Nanobody substitutions at a helical surface of TerB

The surface covered by the nanobody (VHH) on Pseudomonas tellurium resistance protein TerB was mostly helical. It mixed nonpolar isoleucine and alanine side chains with lysines and acidic residues, and ended in a short glycine-rich loop.

Target sequence: MVSETSELLVTLDKLILSLKCTGKTGPAEFFAKKSIELQAGGTADAALQGLSTCIAIAQYGDFTFSEERLLEAVVEAAIRGRN

Starting nanobody: EVQLVESGGGLVQAGGSLRLFCAASGFTLSIYDMAWLRQAPGKRREWVALIYTSGNTDYADSVKDRFTISRDNAKNTVSLQMNSLKPEDTAIYFCARNYRRTRLLWGQGTQVTVSS

Folding the sequences together gives this model.
Amino acid sequence: MVSETSELLVTLDKLILSLKCTGKTGPAEFFAKKSIELQAGGTADAALQGLSTCIAIAQYGDFTFSEERLLEAVVEAAIRGRN
Amino acid sequence: EVQLVESGGGLVQAGGSLRLFCAASGFTLSIYDMAWLRQAPGKRREWVALIYTSGNTDYADSVKDRFTISRDNAKNTVSLQMNSLKPEDTAIYFCARNYRRTRLLWGQGTQVTVSS
């Protein structure tokens, strides 16, 4: 069975890799932890909640245009996954 | 052929210590975030410890200050030092690689049983 969160996990992977590549270690580690939590069954709901409310993280990072677009997609997918 | 093989599990008395090892083959471990997860009988799988490519680490609240994750890039291994073990730490422990796919890659697991 393909995970219902597959789209979210793919988008997270793209965002994490870009953040690591552009030197944004703190944000990259935040999202990497959320990816693990989503895949560890007991923490998936909390991870979705954290992702649905995390848009402010971009305010403190120097996110590239593509990173901001990926973050928006992550937040939107997380909001949908909560419902 | 990409594999993760966990080892070091066993039976230990409460309060004791155990060190788990995870050997990676088919890929370079140092370029991935790595994790230990565990699954106790009748419970959902939970994450335990993370080591990031930066070398930073993170731990579940239930194991903080008792467990230490570390990486040996020369041996292509990750280990989990488990101290002050409790019966609730009894589980199958899995080493996992994050990224590259929507699913974690993990091994067969190693059983840890903590008796009181």
């Amino acid at each position: 069975m393909v995970s219902e969160t597959s789209e979210l996990l793919v988008t997270l992977d793209k965002l994490i890799l870009s953040l690591k590549c552009t030197g944004k270690t703190g944000p990259a580690e935040f999202f990497a932890k959320k990816s693990i939590e989503l895949q560890a069954g007991g923490t998936a709901d909390a991870a979705l909640q954290g992702l649905s409310t995390c848009i402010a993280i971009a305010q403190y990072g120097d996110f590239t245009f593509s990173e901001e677009r990926l973050l928006e997609a992550v937040v939107e997918a997380a909001i949908r996954g909560r419902n | 052929e990409v594999q993760l093989v966990e080892s070091g599990g066993g039976l230990v008395q409460a309060g004791g210590s155990l060190r788990l090892f995870c050997a990676a083959s088919g890929f370079t471990l140092s370029i991935y975030d790595m994790a230990w997860l565990r699954q106790a009988p009748g419970k959902r799988r939970e994450w335990v410890a993370l080591i990031y490519t930066s070398g930073n680490t993170d731990y579940a609240d239930s194991v903080k200050d008792r467990f230490t994750i570390s990486r040996d890039n020369a041996k292509n291994t990750v280990s989990l030092q488990m101290n002050s073990l409790k019966p609730e730490d009894t589980a199958i422990y899995f080493c996992a690689r994050n990224y590259r796919r929507t699913r974690l890659l993990w091994g067969q697991g190693t059983q840890v049983t903590v008796s009181s």

None of these binders was made or assayed, and all structures and binding effects are computed predictions. Residues are numbered sequentially along each chain, not by an antibody scheme. All substitutions were in the binder's complementarity-determining regions (CDRs). Each mutant was built from and compared with the reference, meaning the best design so far, initially the starting nanobody.

1. The CDR3 mutant p.Asn98Tyr/p.Leu104Pro ranked worse and was dropped. In the reference, Asn98 lay against target Ile36, while Leu104 touched target Ile36 and Gln39 and hydrogen-bonded to the latter through its backbone. The mutant could not be placed reliably. Tyrosine may have crowded the site, or proline, which restricts the backbone and lacks an amide hydrogen, may have disturbed that bond.

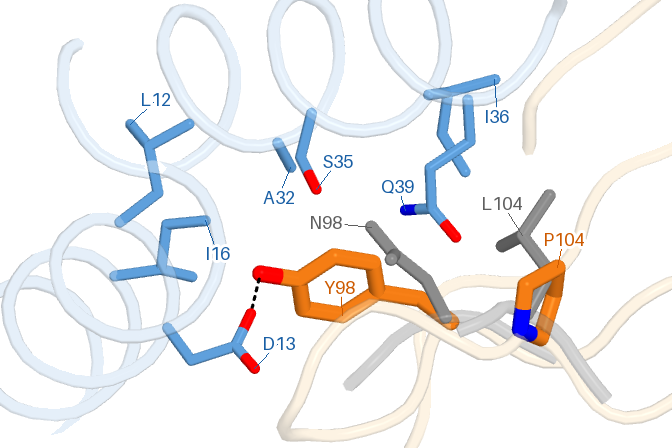
The p.Asn98Tyr/p.Leu104Pro sites, with old side chains in gray, new ones in orange, and target residues including Ile36 and Gln39 in blue. Throughout, dashed lines are the polar contacts of just the one model drawn; some don't hold up in repeat predictions, and the text doesn't count them.

2. With p.Tyr99Leu/p.Arg101Gly in CDR3, predicted binding was stronger, and this mutant became the reference. Tyr99 had rested on target Ile16 and Lys20, whereas Leu99 met target Asp13. Arg101 had no steady partner, but Gly101 formed a backbone hydrogen bond to target Asp13. Framework Trp47 lost contact with target Glu37. Glycine's flexibility may have let the loop approach the helix, although neither substitution was tried alone.

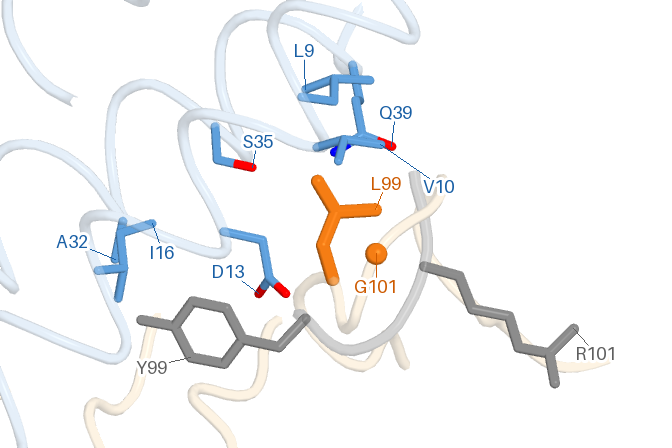
The p.Tyr99Leu/p.Arg101Gly sites with target Val10, Asp13 and Ile16.

3. Another CDR3 pair, p.Asn98Lys/p.Gly101Arg, ranked far worse and was discarded. Reference Asn98 hydrogen-bonded to target Ser35 and touched target Ile36, and Gly101 bonded to target Asp13. No dependable model of the mutant complex emerged. Lysine may have brought a charge too close to a nonpolar patch, and restoring arginine may have undone the loop's fit.

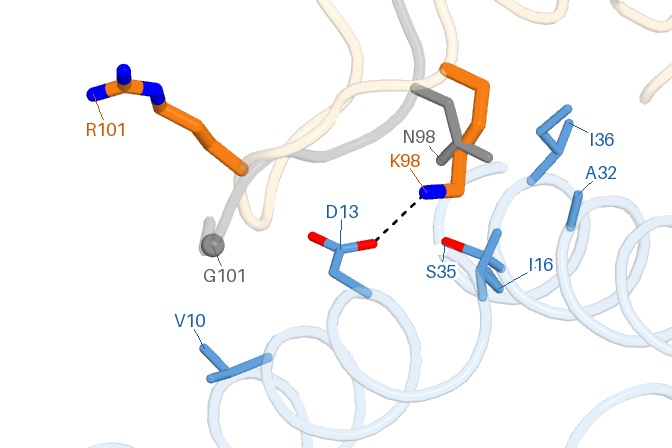
Target Asp13, Ser35 and Ile36 around p.Asn98Lys/p.Gly101Arg.

4. The single CDR2 substitution p.Tyr52Lys was expected to hurt binding greatly and was not kept. Tyr52 had lain against target Glu29 and Ala32, while the lysine's placement was uncertain. A positive charge near glutamate might look attractive, but the result suggested that a broad ring against the helix mattered more.

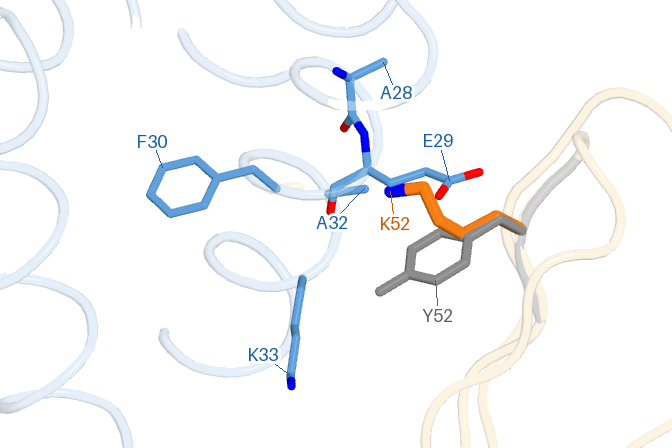
The p.Tyr52Lys mutant laid onto the earlier design's pose, beside target Glu29, Ala32 and Lys33.

5. Predicted binding was much weaker for p.Tyr52Trp/p.Asp58Asn in CDR2, so the reference stood. Before the change, Tyr52 contacted target Glu29 and Ala32, and Asp58 contacted target Lys33. The new contacts could not be assigned with confidence. Tryptophan may have been too large, and asparagine removed a negative charge beside that lysine; either could have contributed.

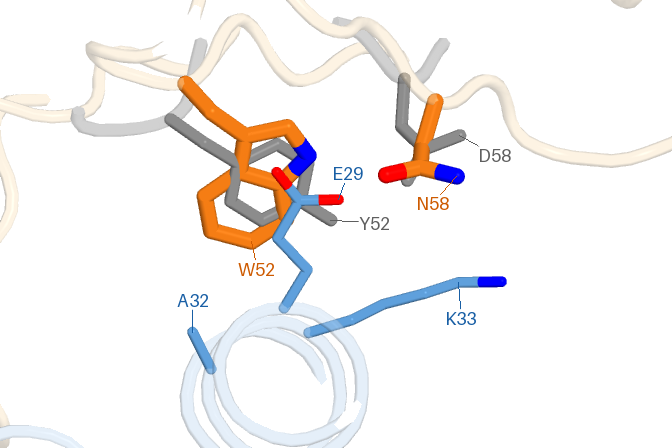
The p.Tyr52Trp/p.Asp58Asn sites with target Glu29, Ala32 and Lys33.

6. In CDR3, p.Thr102Gly ranked better and was carried forward. Thr102 had only grazed target Val10, and Gly102 lightly brushed target Leu9, Asp13 and Gln39. Binder Thr53 lost its hydrogen bond to target Lys20. These contacts did not explain the gain, though removing a branched side chain may have allowed a more comfortable turn.

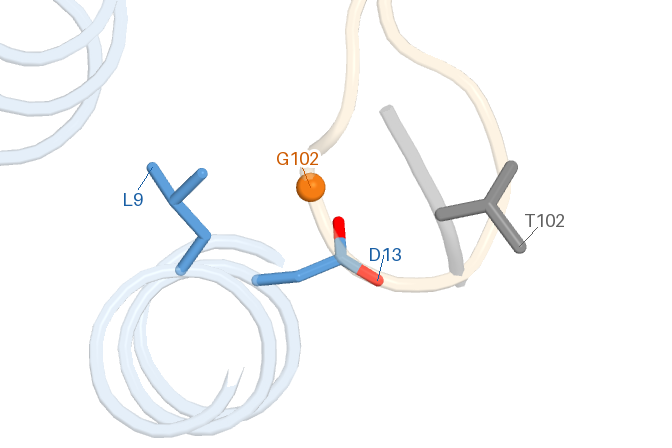
The p.Thr102Gly site near target Leu9 and Asp13, with the old binder laid onto the new pose.

7. The pair p.Met34Ala/p.Tyr52Phe, in CDR1 and CDR2, was expected to help and gave the next reference. Neither residue at position 34 made steady contact with TerB, and Phe52 kept the tyrosine's contacts with target Glu29 and Ala32. The hydroxyl thus seemed dispensable, but its removal could not be separated from any indirect effect of Ala34.

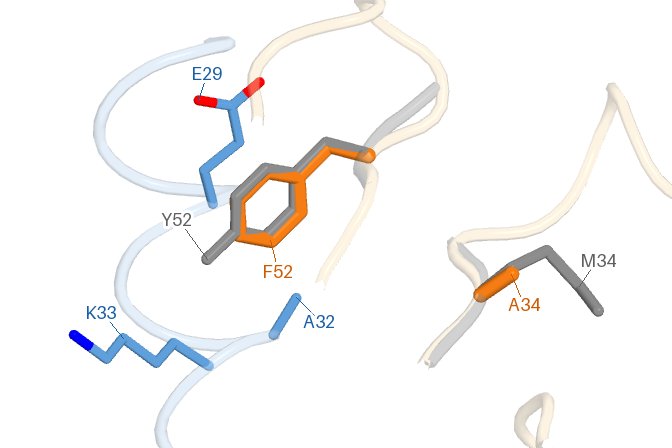
The p.Met34Ala/p.Tyr52Phe substitutions, shown with target Glu29, Ala32 and Lys33.

8. Combining CDR2 and CDR3 changes in p.Ser54Asp/p.Leu104Ser made predicted binding far weaker, and both were rejected. Ser54 had hydrogen-bonded to target Glu29, and Leu104 had covered target Ile36 and Gln39. The mutant had no trustworthy bound arrangement. Aspartate could have repelled the glutamate, while serine offered little nonpolar surface to the isoleucine.

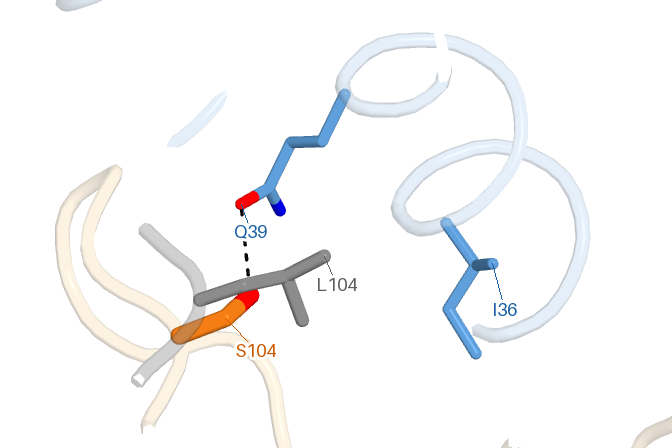
The p.Leu104Ser site with target Ile36 and Gln39.

9. In the same two loops, p.Ser54Pro/p.Arg100Val ranked much worse and was set aside. The hydrogen bond from Ser54 to target Glu29 disappeared, leaving Pro54 in faint contact with target Thr25 and Glu29. Position 100 only skimmed target Asp13 before and after. The lost bond was a plausible cause, but so was removing a positive charge near that aspartate.

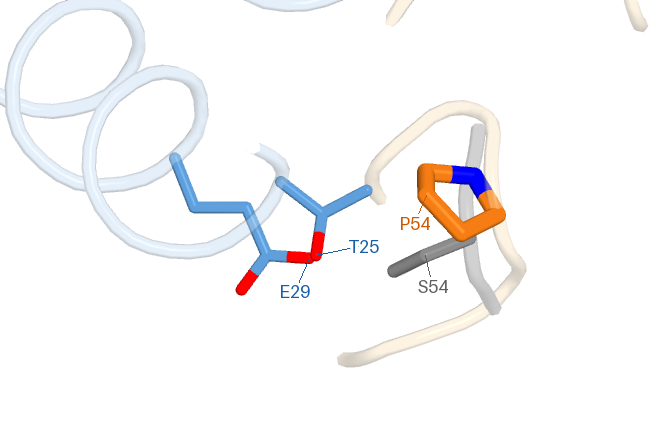
Target Thr25 and Glu29 beside p.Ser54Pro.

10. For p.Asp33Tyr/p.Asp58Ser, in CDR1 and CDR2, predicted binding was weaker, and both aspartates stayed. Asp33 had formed a salt bridge with target Lys20, and Asp58 one with target Lys33. Tyr33 instead leaned on target Ala32 and Ile36, while Ser58 hydrogen-bonded to target Lys33. The new contacts apparently did not repay the loss of the charge pairs.

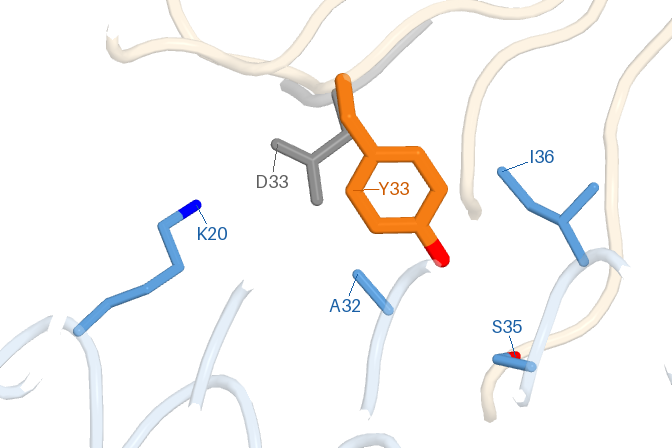
The p.Asp33Tyr site with target Lys20, Ala32 and Ile36.

11. The CDR2 mutant p.Phe52Trp/p.Asn56Arg was expected to hurt binding severely and went no further. Phe52 had touched target Glu29 and Ala32, and Asn56 had hydrogen-bonded to that glutamate. As with the earlier Trp52 mutant, the complex could not be modelled confidently. This hinted at a size limit, although tryptophan was never tried alone and the long arginine could also have disrupted the fit.

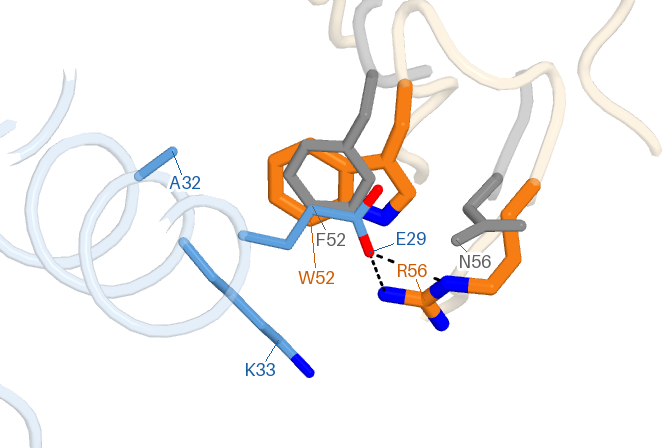
Target Glu29, Ala32 and Lys33 around p.Phe52Trp/p.Asn56Arg.

12. On its own, p.Asp33Glu in CDR1 ranked worse, leaving the reference unchanged. Glu33 preserved the salt bridge to target Lys20 and added contact with target Ala32, so the contacts alone did not account for the decline. The extra methylene may have imposed a less favorable geometry.

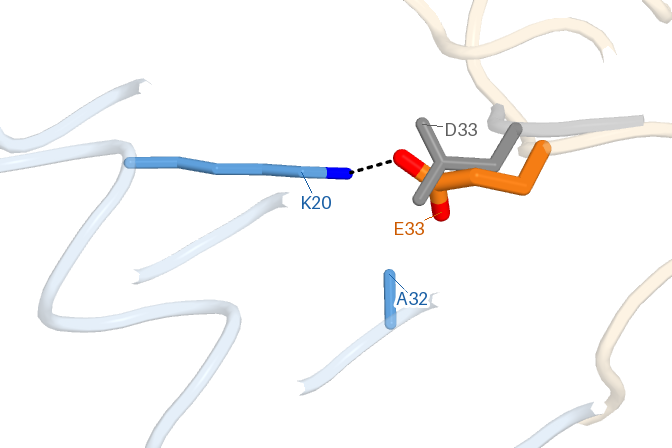
The p.Asp33Glu site with target Lys20 and Ala32.

13. Predicted binding was about the same with p.Asn98Leu in CDR3, and the reference was retained. Asn98 had by now only marginal contact with target Ser35, Ile36 and Gln39, whereas Leu98 sat against target Ala32, Ser35 and Ile36. Binder Trp47 lost its contact with target Ile36, so the gain in one place may have been cancelled in another.

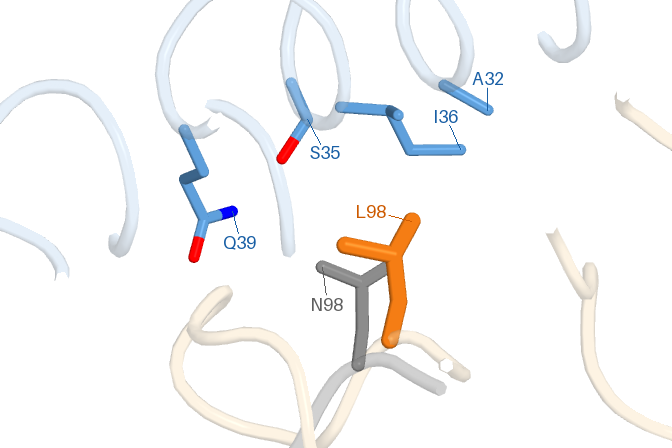
The p.Asn98Leu site with target Ala32, Ser35, Ile36 and Gln39.

14. Pairing that substitution with one in CDR1, p.Leu29Phe/p.Asn98Leu ranked better and became the reference. Leu98 replaced the asparagine's glancing contacts with packing against target Ala32 and Ser35, while position 29 had no steady target contact in either form. Framework Arg44 reached target Gly42, binder Arg45 gained a backbone-to-backbone hydrogen bond with that glycine, and binder Phe52 met target Lys33. Binder Trp47 lost contact with target Ile36, Glu37 and Ala40. Comparison with mutant 13 pointed to Phe29, at least alongside Leu98, perhaps acting through internal packing that shifted how the nanobody sat.

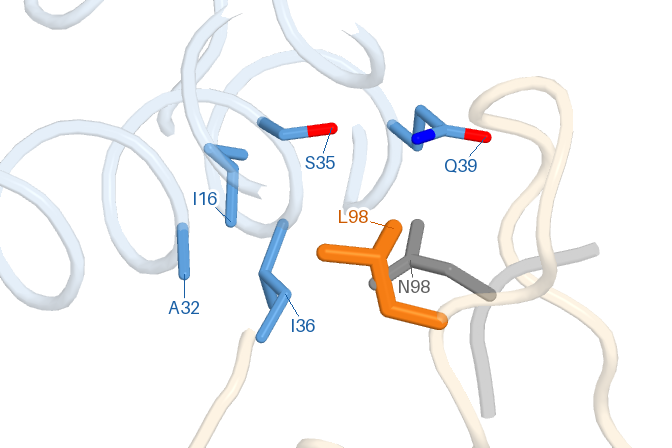
The p.Asn98Leu site among target Ile16, Ala32, Ser35 and Ile36.

15. The CDR3 pair p.Leu98Phe/p.Arg103Lys weakened predicted binding and was not adopted. Phe98 added target Ile36 to the leucine's contacts, and Lys103 grazed target Ser6, Leu9 and Gln39, where arginine had grazed only the last. Binder Trp47, Asp58 and Gly101 also gained contacts. However, binder Arg45 lost its bond to target Gly42, and binder Phe52 and Thr53 lost packing against target Lys33 and Lys20, respectively. The larger ring may have displaced the binder, though its effect was not isolated.

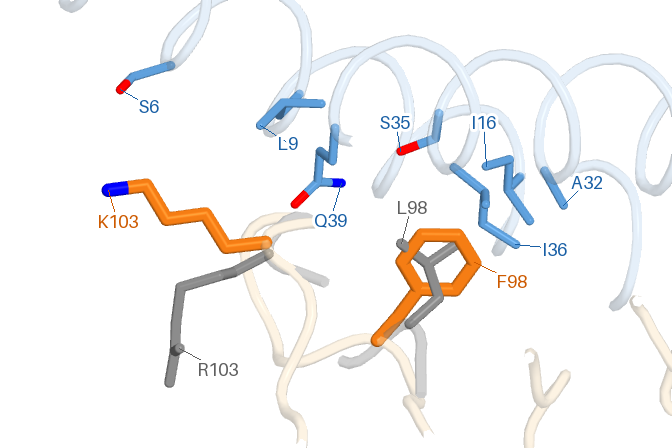
The p.Leu98Phe/p.Arg103Lys sites with target Ser6, Leu9, Ala32, Ser35, Ile36 and Gln39.

16. In CDR2 and CDR3, p.Phe52Tyr/p.Arg103Gly ranked far worse, and the reference held. Tyr52 kept contact with target Glu29 and Ala32 but not Lys33, and position 103 still barely reached target Gln39. Binder Gly102 lost its backbone hydrogen bond to target Gln39, binder Leu98 traded target Ser35 for Ile36, and other packing shifted. Since earlier references had accommodated Tyr52, a loosened CDR3 may have contributed, but the two effects could not be separated.

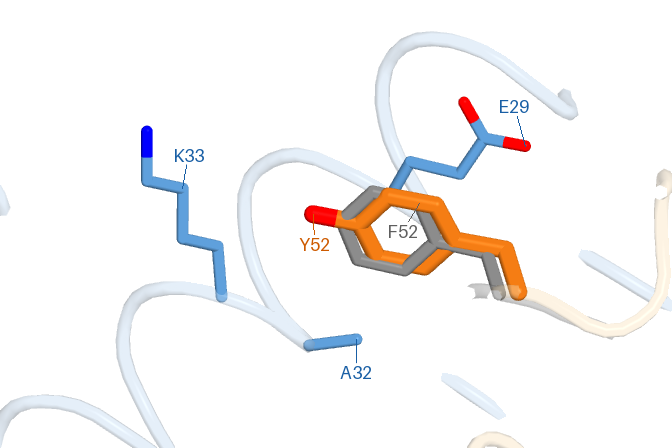
The p.Phe52Tyr site with target Glu29, Ala32 and Lys33.

The best design overall was mutant 14, which carried p.Leu29Phe/p.Met34Ala/p.Tyr52Phe/p.Asn98Leu/p.Tyr99Leu/p.Arg101Gly/p.Thr102Gly. It ranked far better than the starting nanobody, and its interface was predicted with confidence.

Final sequence: EVQLVESGGGLVQAGGSLRLFCAASGFTFSIYDAAWLRQAPGKRREWVALIFTSGNTDYADSVKDRFTISRDNAKNTVSLQMNSLKPEDTAIYFCARLLRGGRLLWGQGTQVTVSS

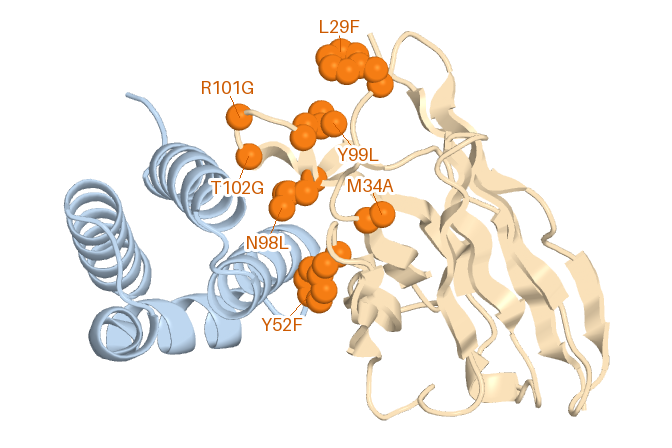
The whole final complex, with the target in pale blue, the binder in pale orange, and side chains that differ from the start as orange spheres.

Against TerB's charged residues, the predictions favored short, complementary side chains. Binder Asp33 paired with target Lys20, supported by a hydrogen bond from binder Thr53, and binder Asp58 paired with target Lys33. The neutral Ser54 and Asn56 of the binder hydrogen-bonded to target Glu29.

Along the target helix from Glu29 to Gln39, the favored binder presented nonpolar side chains: Trp47, Leu50, Phe52, Leu98 and Leu104. Backbone hydrogen bonds completed the interface, from binder Gly101 to target Asp13, binder Gly102 and Leu104 to target Gln39, and binder Arg45 to target Gly42. Binder Phe29 appeared to help indirectly.

The predictions argued most directly against lysine at binder position 52 and glutamate at 33. Evidence from paired substitutions, which was less certain, also discouraged tryptophan at 52, lysine or aromatic rings at 98, glycine at 103, removal of the aspartates at 33 and 58, and the tested replacements of binder Ser54, Asn56 and Leu104.